# A nanobody interface on a Nitrospirota DUF1284 protein

The surface covered by this nanobody consists of two helical stretches, the short loop joining them, and several neighbouring loops. It mixes hydrophobic patches with charged side chains and accessible backbone groups. The target is a DUF1284 domain-containing protein from a Nitrospirota bacterium, and the sequence shown may be one domain of it. All structures and binding outcomes described here are computed, and none comes from an assay.

Target sequence: MIKLRGHHLVCLHFFSGESFSEEFISNLRDIKKRANEGETINTGYQADDICKMCVYLKNKKCLYSENADIEIMNMDKTAMALLELKQNTNLKWQKISARLPSMFKDWYIKYCVECDWLNICRKNKEFLKLIAAF

Starting nanobody sequence: QVQLQESGGGLVQPGGSLRLSCAASGLTSSRYRMSWYRQAPGKERELVATTGSKGGYAQYADSVKGRFTISRDNAKNTVSLQMNSLKPEDTAVYYCNLESVEDNELVLYWGQGTQVTVSS

In silico complex, binder last:
Amino acid sequence: MIKLRGHHLVCLHFFSGESFSEEFISNLRDIKKRANEGETINTGYQADDICKMCVYLKNKKCLYSENADIEIMNMDKTAMALLELKQNTNLKWQKISARLPSMFKDWYIKYCVECDWLNICRKNKEFLKLIAAF
Amino acid sequence: QVQLQESGGGLVQPGGSLRLSCAASGLTSSRYRMSWYRQAPGKERELVATTGSKGGYAQYADSVKGRFTISRDNAKNTVSLQMNSLKPEDTAVYYCNLESVEDNELVLYWGQGTQVTVSS
Repeated sequence: MIKLRGHHLVCLHFFSGESFSEEFISNLRDIKKRANEGETINTGYQADDICKMCVYLKNKKCLYSENADIEIMNMDKTAMALLELKQNTNLKWQKISARLPSMFKDWYIKYCVECDWLNICRKNKEFLKLIAAF
Repeated sequence: QVQLQESGGGLVQPGGSLRLSCAASGLTSSRYRMSWYRQAPGKERELVATTGSKGGYAQYADSVKGRFTISRDNAKNTVSLQMNSLKPEDTAVYYCNLESVEDNELVLYWGQGTQVTVSS
């Protein structure tokens, strides 16, 4: 079972991990592979299986910036609301993927415009397809 | 109405440096992204550098990594591009781009462009 926090349910469809450590990228690729192969996803609002290999995780909080932990928790809540999911829900990755087209314009406007990693995601073909439909 | 004013272009020898600046005026939103694009003669406009609101990670075209540095001043709504170790292939018109969130919609603004010419 793969534990993923709210905003990772959206962003990991597109994010390659470029600019992060090789350990982070390797873990990200493993999780994506397992998700695509049908391993069950469990939803939440806390540091997850991706966060475990992130250099910014300290004491279960994200330290990317001064207010990062609060901001990503709010992102998680918004992702869950837009995806119509509750915490501690078990589902397949493909079911999450199928919900993206109906919510992605709202997500992009709210978070992607200002995101430090936007151009990493813009290299992804599915990301480009979603924003072209705007 | 939003206006973008680029400055800092010019003629420089190979190996030289230039610093481009773009100031945004008339913004009604604090939620925006500023980027630099360039277009060489006969080529498509390409992204050169972009940065998010935190300024922690900047993204660059592969051809300029290590030579160009983008920086953003949120207080002045200004983005700058420090261009070092310039090469003839950097010759292009450089455009400032603003992607702004206005009334929950995306609005794109482009500057007029500033010419950078790298030639001996």

Both chains are numbered sequentially, without an antibody numbering scheme. In the starting model, the binder's CDR1 and CDR3 meet the target helix carrying Y108, I109, V113 and E114, while CDR2 lies along the loop around target D116. Each mutant is made from, and compared with, the best design so far, called the template.

## The contacts at target N119 and E114

Basically, T50H/Q59F pushes predicted binding sharply downward. In the template, both of these CDR2 residues pack against target N119, whereas the mutant yields no reliable model of the complex. Two rings may be too bulky around one small polar side chain, although the effect of each mutation cannot be separated.

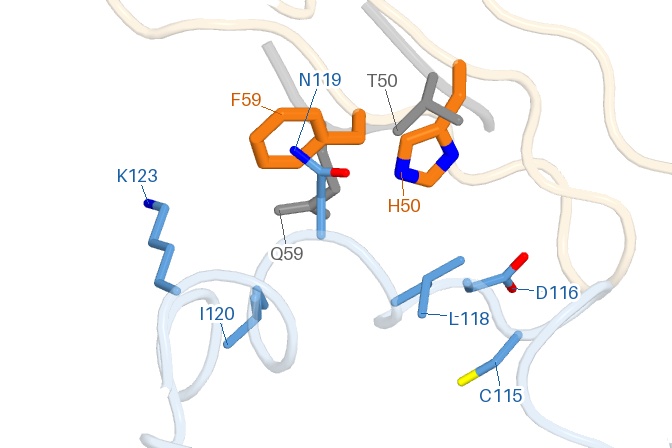
Binder mutations T50H/Q59F near target D116, L118, N119 and I120, with old side chains in gray, new ones in orange and target residues in blue. Here and below, any dashes link polar atoms that lie close in one sampled model; only those that persist from model to model count as bonds in the text.

If the binder is given R31L, it will likely bind the target much worse. In CDR1, R31 hydrogen-bonds to the backbone of target I109 and K110, packs against K110 and E114, and forms a salt bridge with E114. Leucine offers neither a charge nor side-chain hydrogen bonds, which may explain why no dependable binding mode emerges.

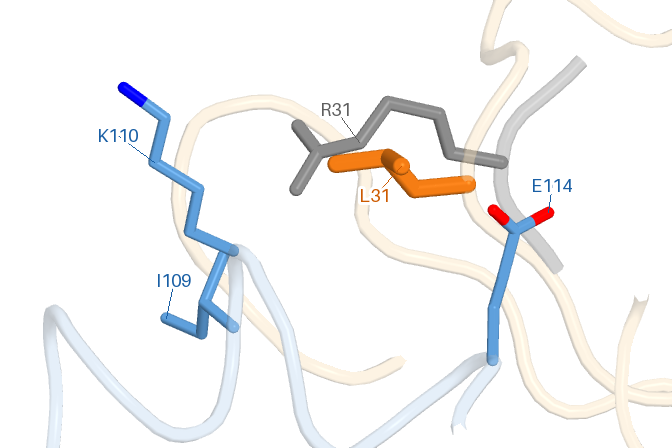
Binder mutation R31L beside target I109, K110 and E114.

If the binder takes on R31Y, its engagement with the target will likely be severely impaired. Again, the complex cannot be modelled with confidence. Tyrosine is large and can donate a hydrogen bond, so size and polarity alone appear insufficient. Both substitutions suggest that this site favors the positive, multiply donating guanidinium group of arginine.

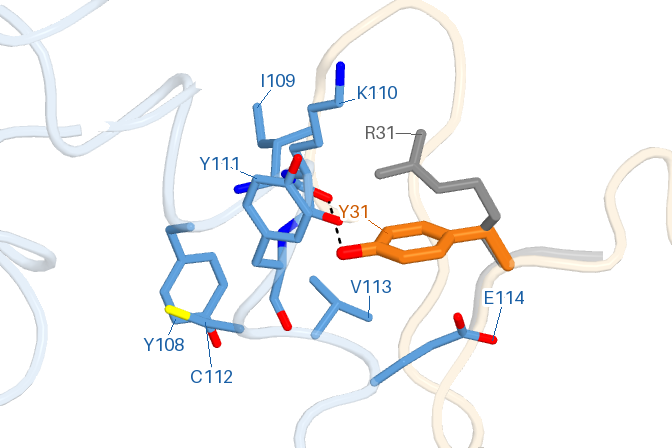
Binder mutation R31Y against the target stretch from Y108 to E114.

## The Y64 loop and the helical face of the target

Computationally, the binder carrying G56I binds favorably compared with the template. Binder G56 in CDR2 offers only a backbone hydrogen bond to target D116. Isoleucine keeps that bond and adds packing against target Y64 and S65. Nearby, binder K54 gains contact with Y64, and binder G55 and Y57 gain backbone hydrogen bonds to D116.

The hydrophobic side chain probably fills unused space and steadies the loop. This seems to outweigh the loss of binder R31's links to the target K110 backbone and the E114 charge, and of binder L47's packing on target N119. G56I is carried forward.

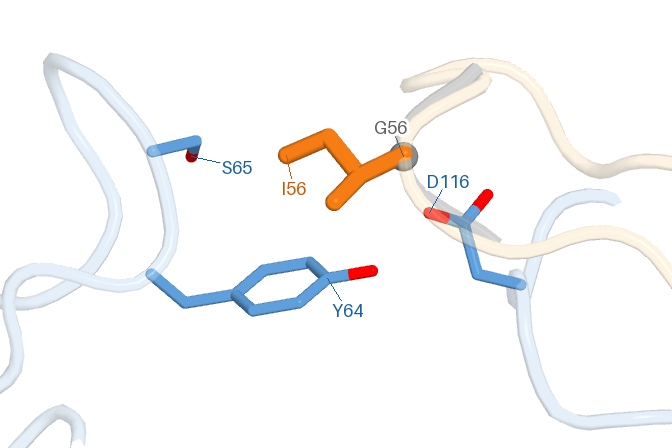
Binder mutation G56I beside target Y64, S65 and D116.

Predicted binding, given R33K/L106T, drops steeply. In CDR1, R33 hydrogen-bonds to the backbone of target V113 and C115 and packs on V113 and L118. In CDR3, L106 rests on a hydrophobic patch formed by target Y108, I109 and F134. The mutant has no credible bound model. Lysine keeps the charge but has fewer ways to donate hydrogen bonds, and threonine is short and polar for that patch, so either could be responsible.

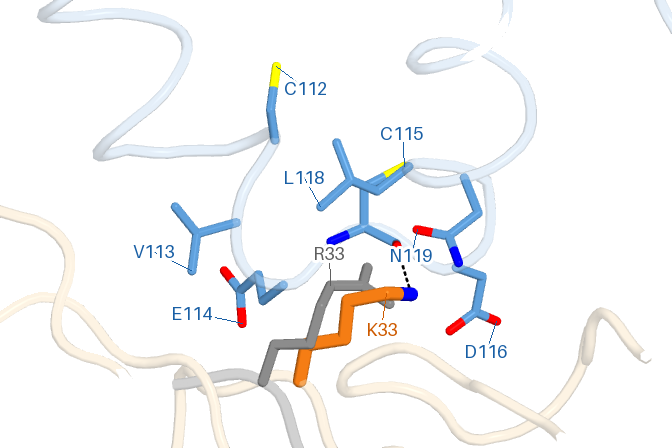
The R33K mutation of the binder near target V113, C115 and L118.

Basically, S53K pushes predicted binding upward. Binder S53 in CDR2 already packs against target E114 and shares a backbone-to-backbone hydrogen bond with it. Lysine preserves both interactions and adds a salt bridge to the same glutamate. The gain plausibly comes from supplying a complementary charge without disturbing the backbone pairing. S53K joins G56I in the template.

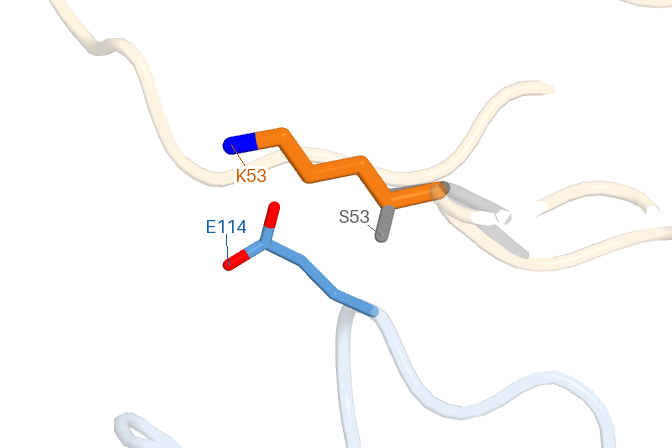
Binder mutation S53K beside target E114.

If the binder is given V107Y/L108T, it will likely bind the target better. Neither CDR3 position touches the target consistently, before or after mutation. Elsewhere, binder R31 recovers its hydrogen bond to the target K110 backbone and its salt bridge with E114. Binder Q59 exchanges a hydrogen bond to the target D116 backbone for one to I120, and binder E99 loses its hydrogen bond to target Y108.

Direct contacts do not explain the gain, which may reflect a change in how CDR3 is supported. Both mutations are carried forward, with their separate contributions unknown.

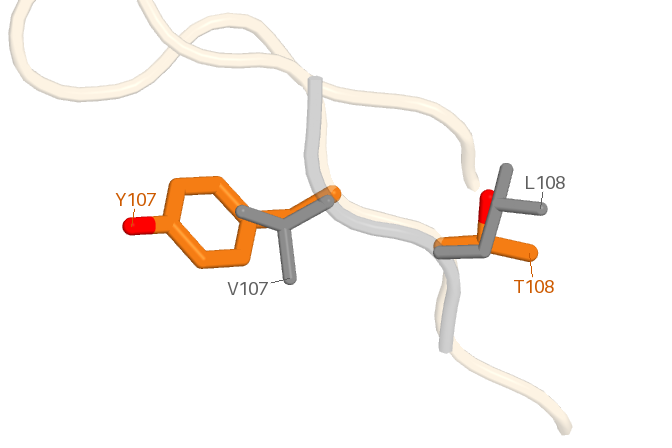
Binder mutations V107Y/L108T, with no target residue close enough to be drawn.

## CDR2 and its neighbours around target D116

If the binder takes on G52A/G55Y, its engagement with the target will likely be greatly impaired. Each glycine makes a backbone hydrogen bond to target D116, and both bonds disappear. Binder A52 only grazes target E114, and Y55 finds no stable partner.

Binder K53 also loses its backbone pairing with E114, binder T50 leaves target N119, and binder D62 approaches the like-charged target E18. New hydrogen bonds from binder Q59 and E99 evidently do not compensate. One or both glycines may permit a loop shape that other residues cannot easily adopt.

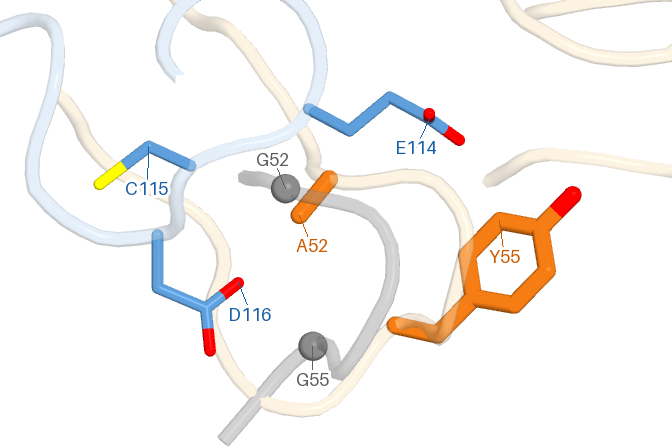
Binder mutations G52A/G55Y near target E114, C115 and D116.

Computationally, the binder carrying R33Y/K53Y binds very unfavorably compared with the template, and no trustworthy complex is obtained. Tyrosine cannot reproduce binder K53's salt bridge with target E114, and it is unlikely to match R33's hydrogen bonds to the target V113 and C115 backbone. Crowding by the rings is also possible, and neither mutation can be singled out.

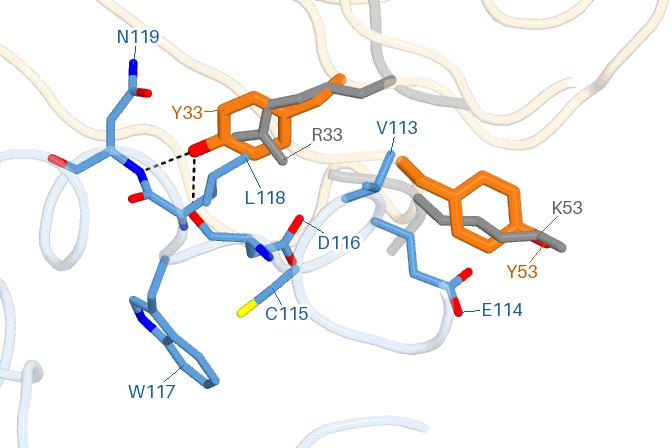
Binder mutations R33Y/K53Y along the target stretch from V113 to N119.

Predicted binding, given G55E, drops sharply. The backbone hydrogen bond from binder G55 to target D116 is lost, and glutamate makes no lasting contact in its place. Binder I56 also loses its bond to D116, K54 its packing on target S65, and Q59 its bond to the target N119 backbone.

This mutant shows that changing position 55 is enough to disturb the modelled loop. Charge repulsion from D116 may contribute, but neutral tyrosine also lost the bond, so a need for glycine's backbone freedom fits both cases better.

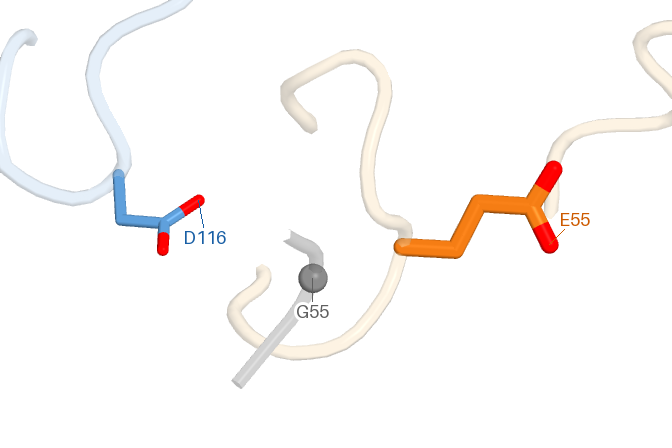
Binder mutation G55E beside target D116.

Basically, Y57L/Q59M pushes predicted binding far downward. Binder Y57 spans target S19, D116, W117 and I120, with backbone hydrogen bonds to Y64 and D116. Leucine packs on Y64, D116 and W117 and keeps the D116 bond, but loses S19, I120 and the bond to Y64.

Methionine retains binder Q59's packing on target N119 and I120 but not its hydrogen bonds to their backbone. Together, the changes suggest that hydrophobic contact alone is a poor substitute for a broad ring and a polar amide.

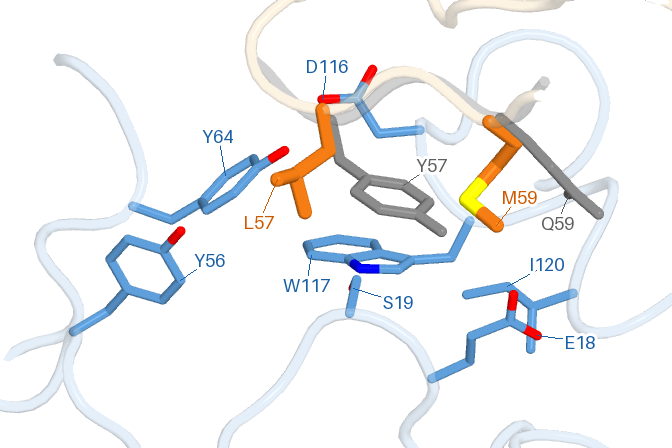
Binder mutations Y57L/Q59M near target S19, Y64, D116, W117 and I120.

## Target R122, V113 and Y64

If the binder is given I56D/E99R, it will likely bind the target much worse. The mutant cannot be placed on the target with confidence. Aspartate replaces the hydrophobic group on target Y64 and S65 with a negative charge near D116. In CDR3, arginine replaces binder E99's salt bridge to target R122 with a potential repulsion. Either change could account for the result.

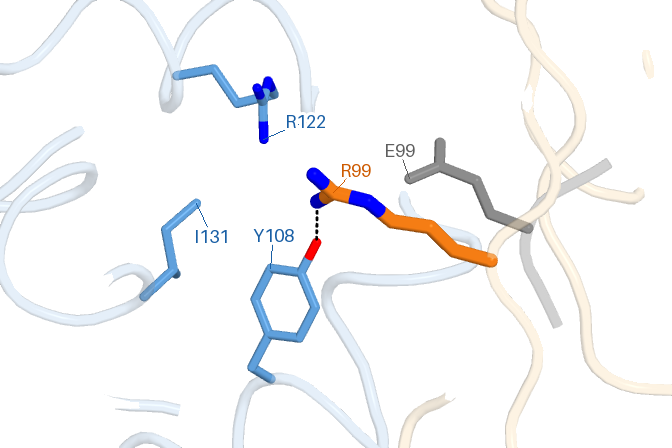
The E99R mutation of the binder near target Y108, R122 and I131.

If the binder takes on T51Y/E99M, its engagement with the target will likely be impaired. Binder T51 in CDR2 only brushes target D116, and tyrosine makes no persistent contact. Methionine gives up the salt bridge to target R122 and packs on V113, while binder R33 loses its own packing on V113.

Binder Q59 gains a hydrogen bond to the target D116 backbone, and R33 no longer lies near the like-charged R122, yet neither offsets the losses. The missing salt bridge is a plausible cause, although T51Y may also contribute.

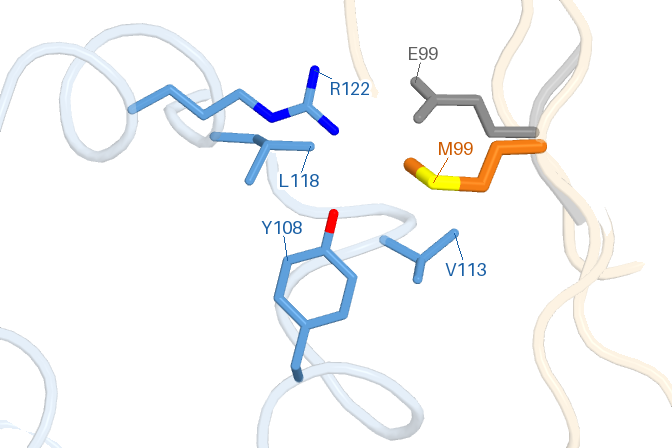
The E99M mutation of the binder near target Y108, V113, L118 and R122.

Computationally, the binder carrying R33K/G52N binds far less favorably than the template, with no reliable bound arrangement. Lysine may fail to bridge the target V113 and C115 backbone as arginine does, and asparagine adds bulk where binder G52 bonds to target D116. Because R33K again has a partner mutation, its own effect remains unresolved.

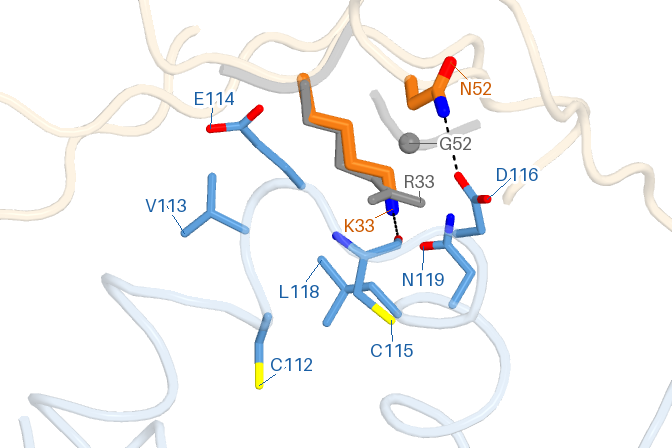
Binder mutations R33K/G52N near target V113, E114, C115, D116 and L118.

Predicted binding, given R33F, drops steeply. Phenylalanine still packs on target V113 and L118 and removes the positive charge near R122, but it cannot hydrogen-bond to the V113 and C115 backbone. Binder R31 also loses its salt bridge with target E114, and Q59 its bond to the N119 backbone, while K54 gains a backbone bond to D116.

With position 33 changed alone, packing appears insufficient. Arginine's hydrogen-bonding geometry probably matters most, consistent with the lysine and tyrosine mutants.

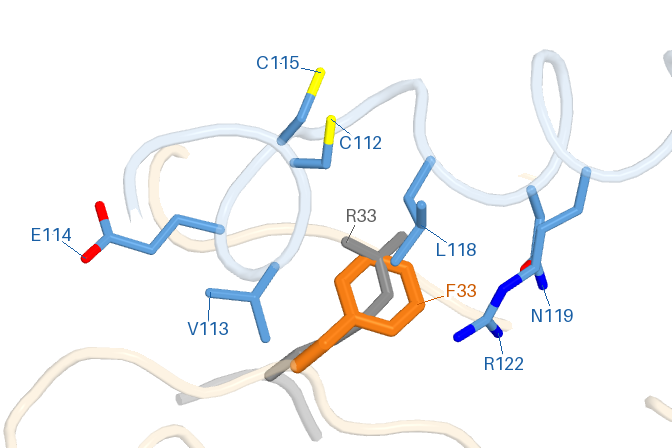
Binder mutation R33F near target V113, C115, L118 and R122.

Basically, I56V leaves predicted binding about where it was. Valine keeps the packing on target Y64 and the backbone hydrogen bond to D116, losing only the contact with S65. Covering Y64 with a branched hydrophobic group therefore seems more important than reaching S65. The template retains isoleucine.

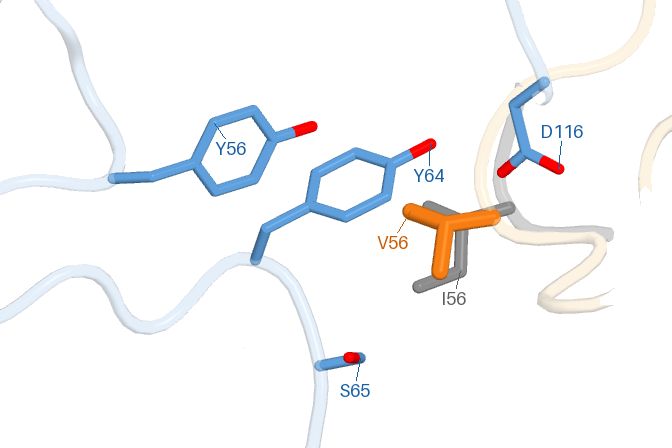
Binder mutation I56V near target Y56, Y64, S65 and D116.

## The assembled interface

The best design carries S53K/G56I/V107Y/L108T. It is predicted to bind far better than the starting nanobody, and its interface is modelled with confidence.

Final nanobody sequence: QVQLQESGGGLVQPGGSLRLSCAASGLTSSRYRMSWYRQAPGKERELVATTGKKGIYAQYADSVKGRFTISRDNAKNTVSLQMNSLKPEDTAVYYCNLESVEDNELYTYWGQGTQVTVSS

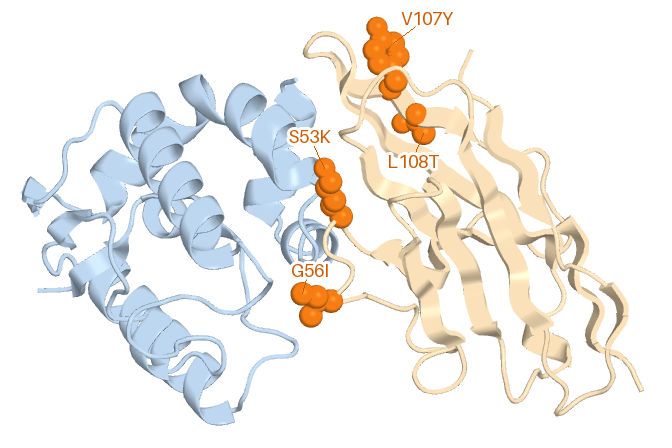
The whole final complex, with the target in pale blue, the binder in pale orange and side chains that differ from the start as orange spheres.

The predictions favor arginine at binder positions 31 and 33, where it hydrogen-bonds to the target backbone, and positive charges at 31 and 53 facing target E114. They favor a CDR2 backbone fitted closely to target D116, with glycine at 55 and probably 52, and isoleucine or valine at 56 against target Y64.

Paired mutations give less certain support to binder Y57 against target W117 and I120, Q59 along the N119 and I120 backbone, a small residue at 50, E99 opposite R122, and L106 on the Y108, I109 and F134 patch. Binder Y107 and T108 are favored together, apparently through an indirect effect.

The changes to avoid, on these predictions, are replacing either CDR1 arginine, adding side chains to the CDR2 glycines at 52 and 55, trading hydrogen bonds or salt bridges for packing alone, and probably placing like charges beside target D116 or R122.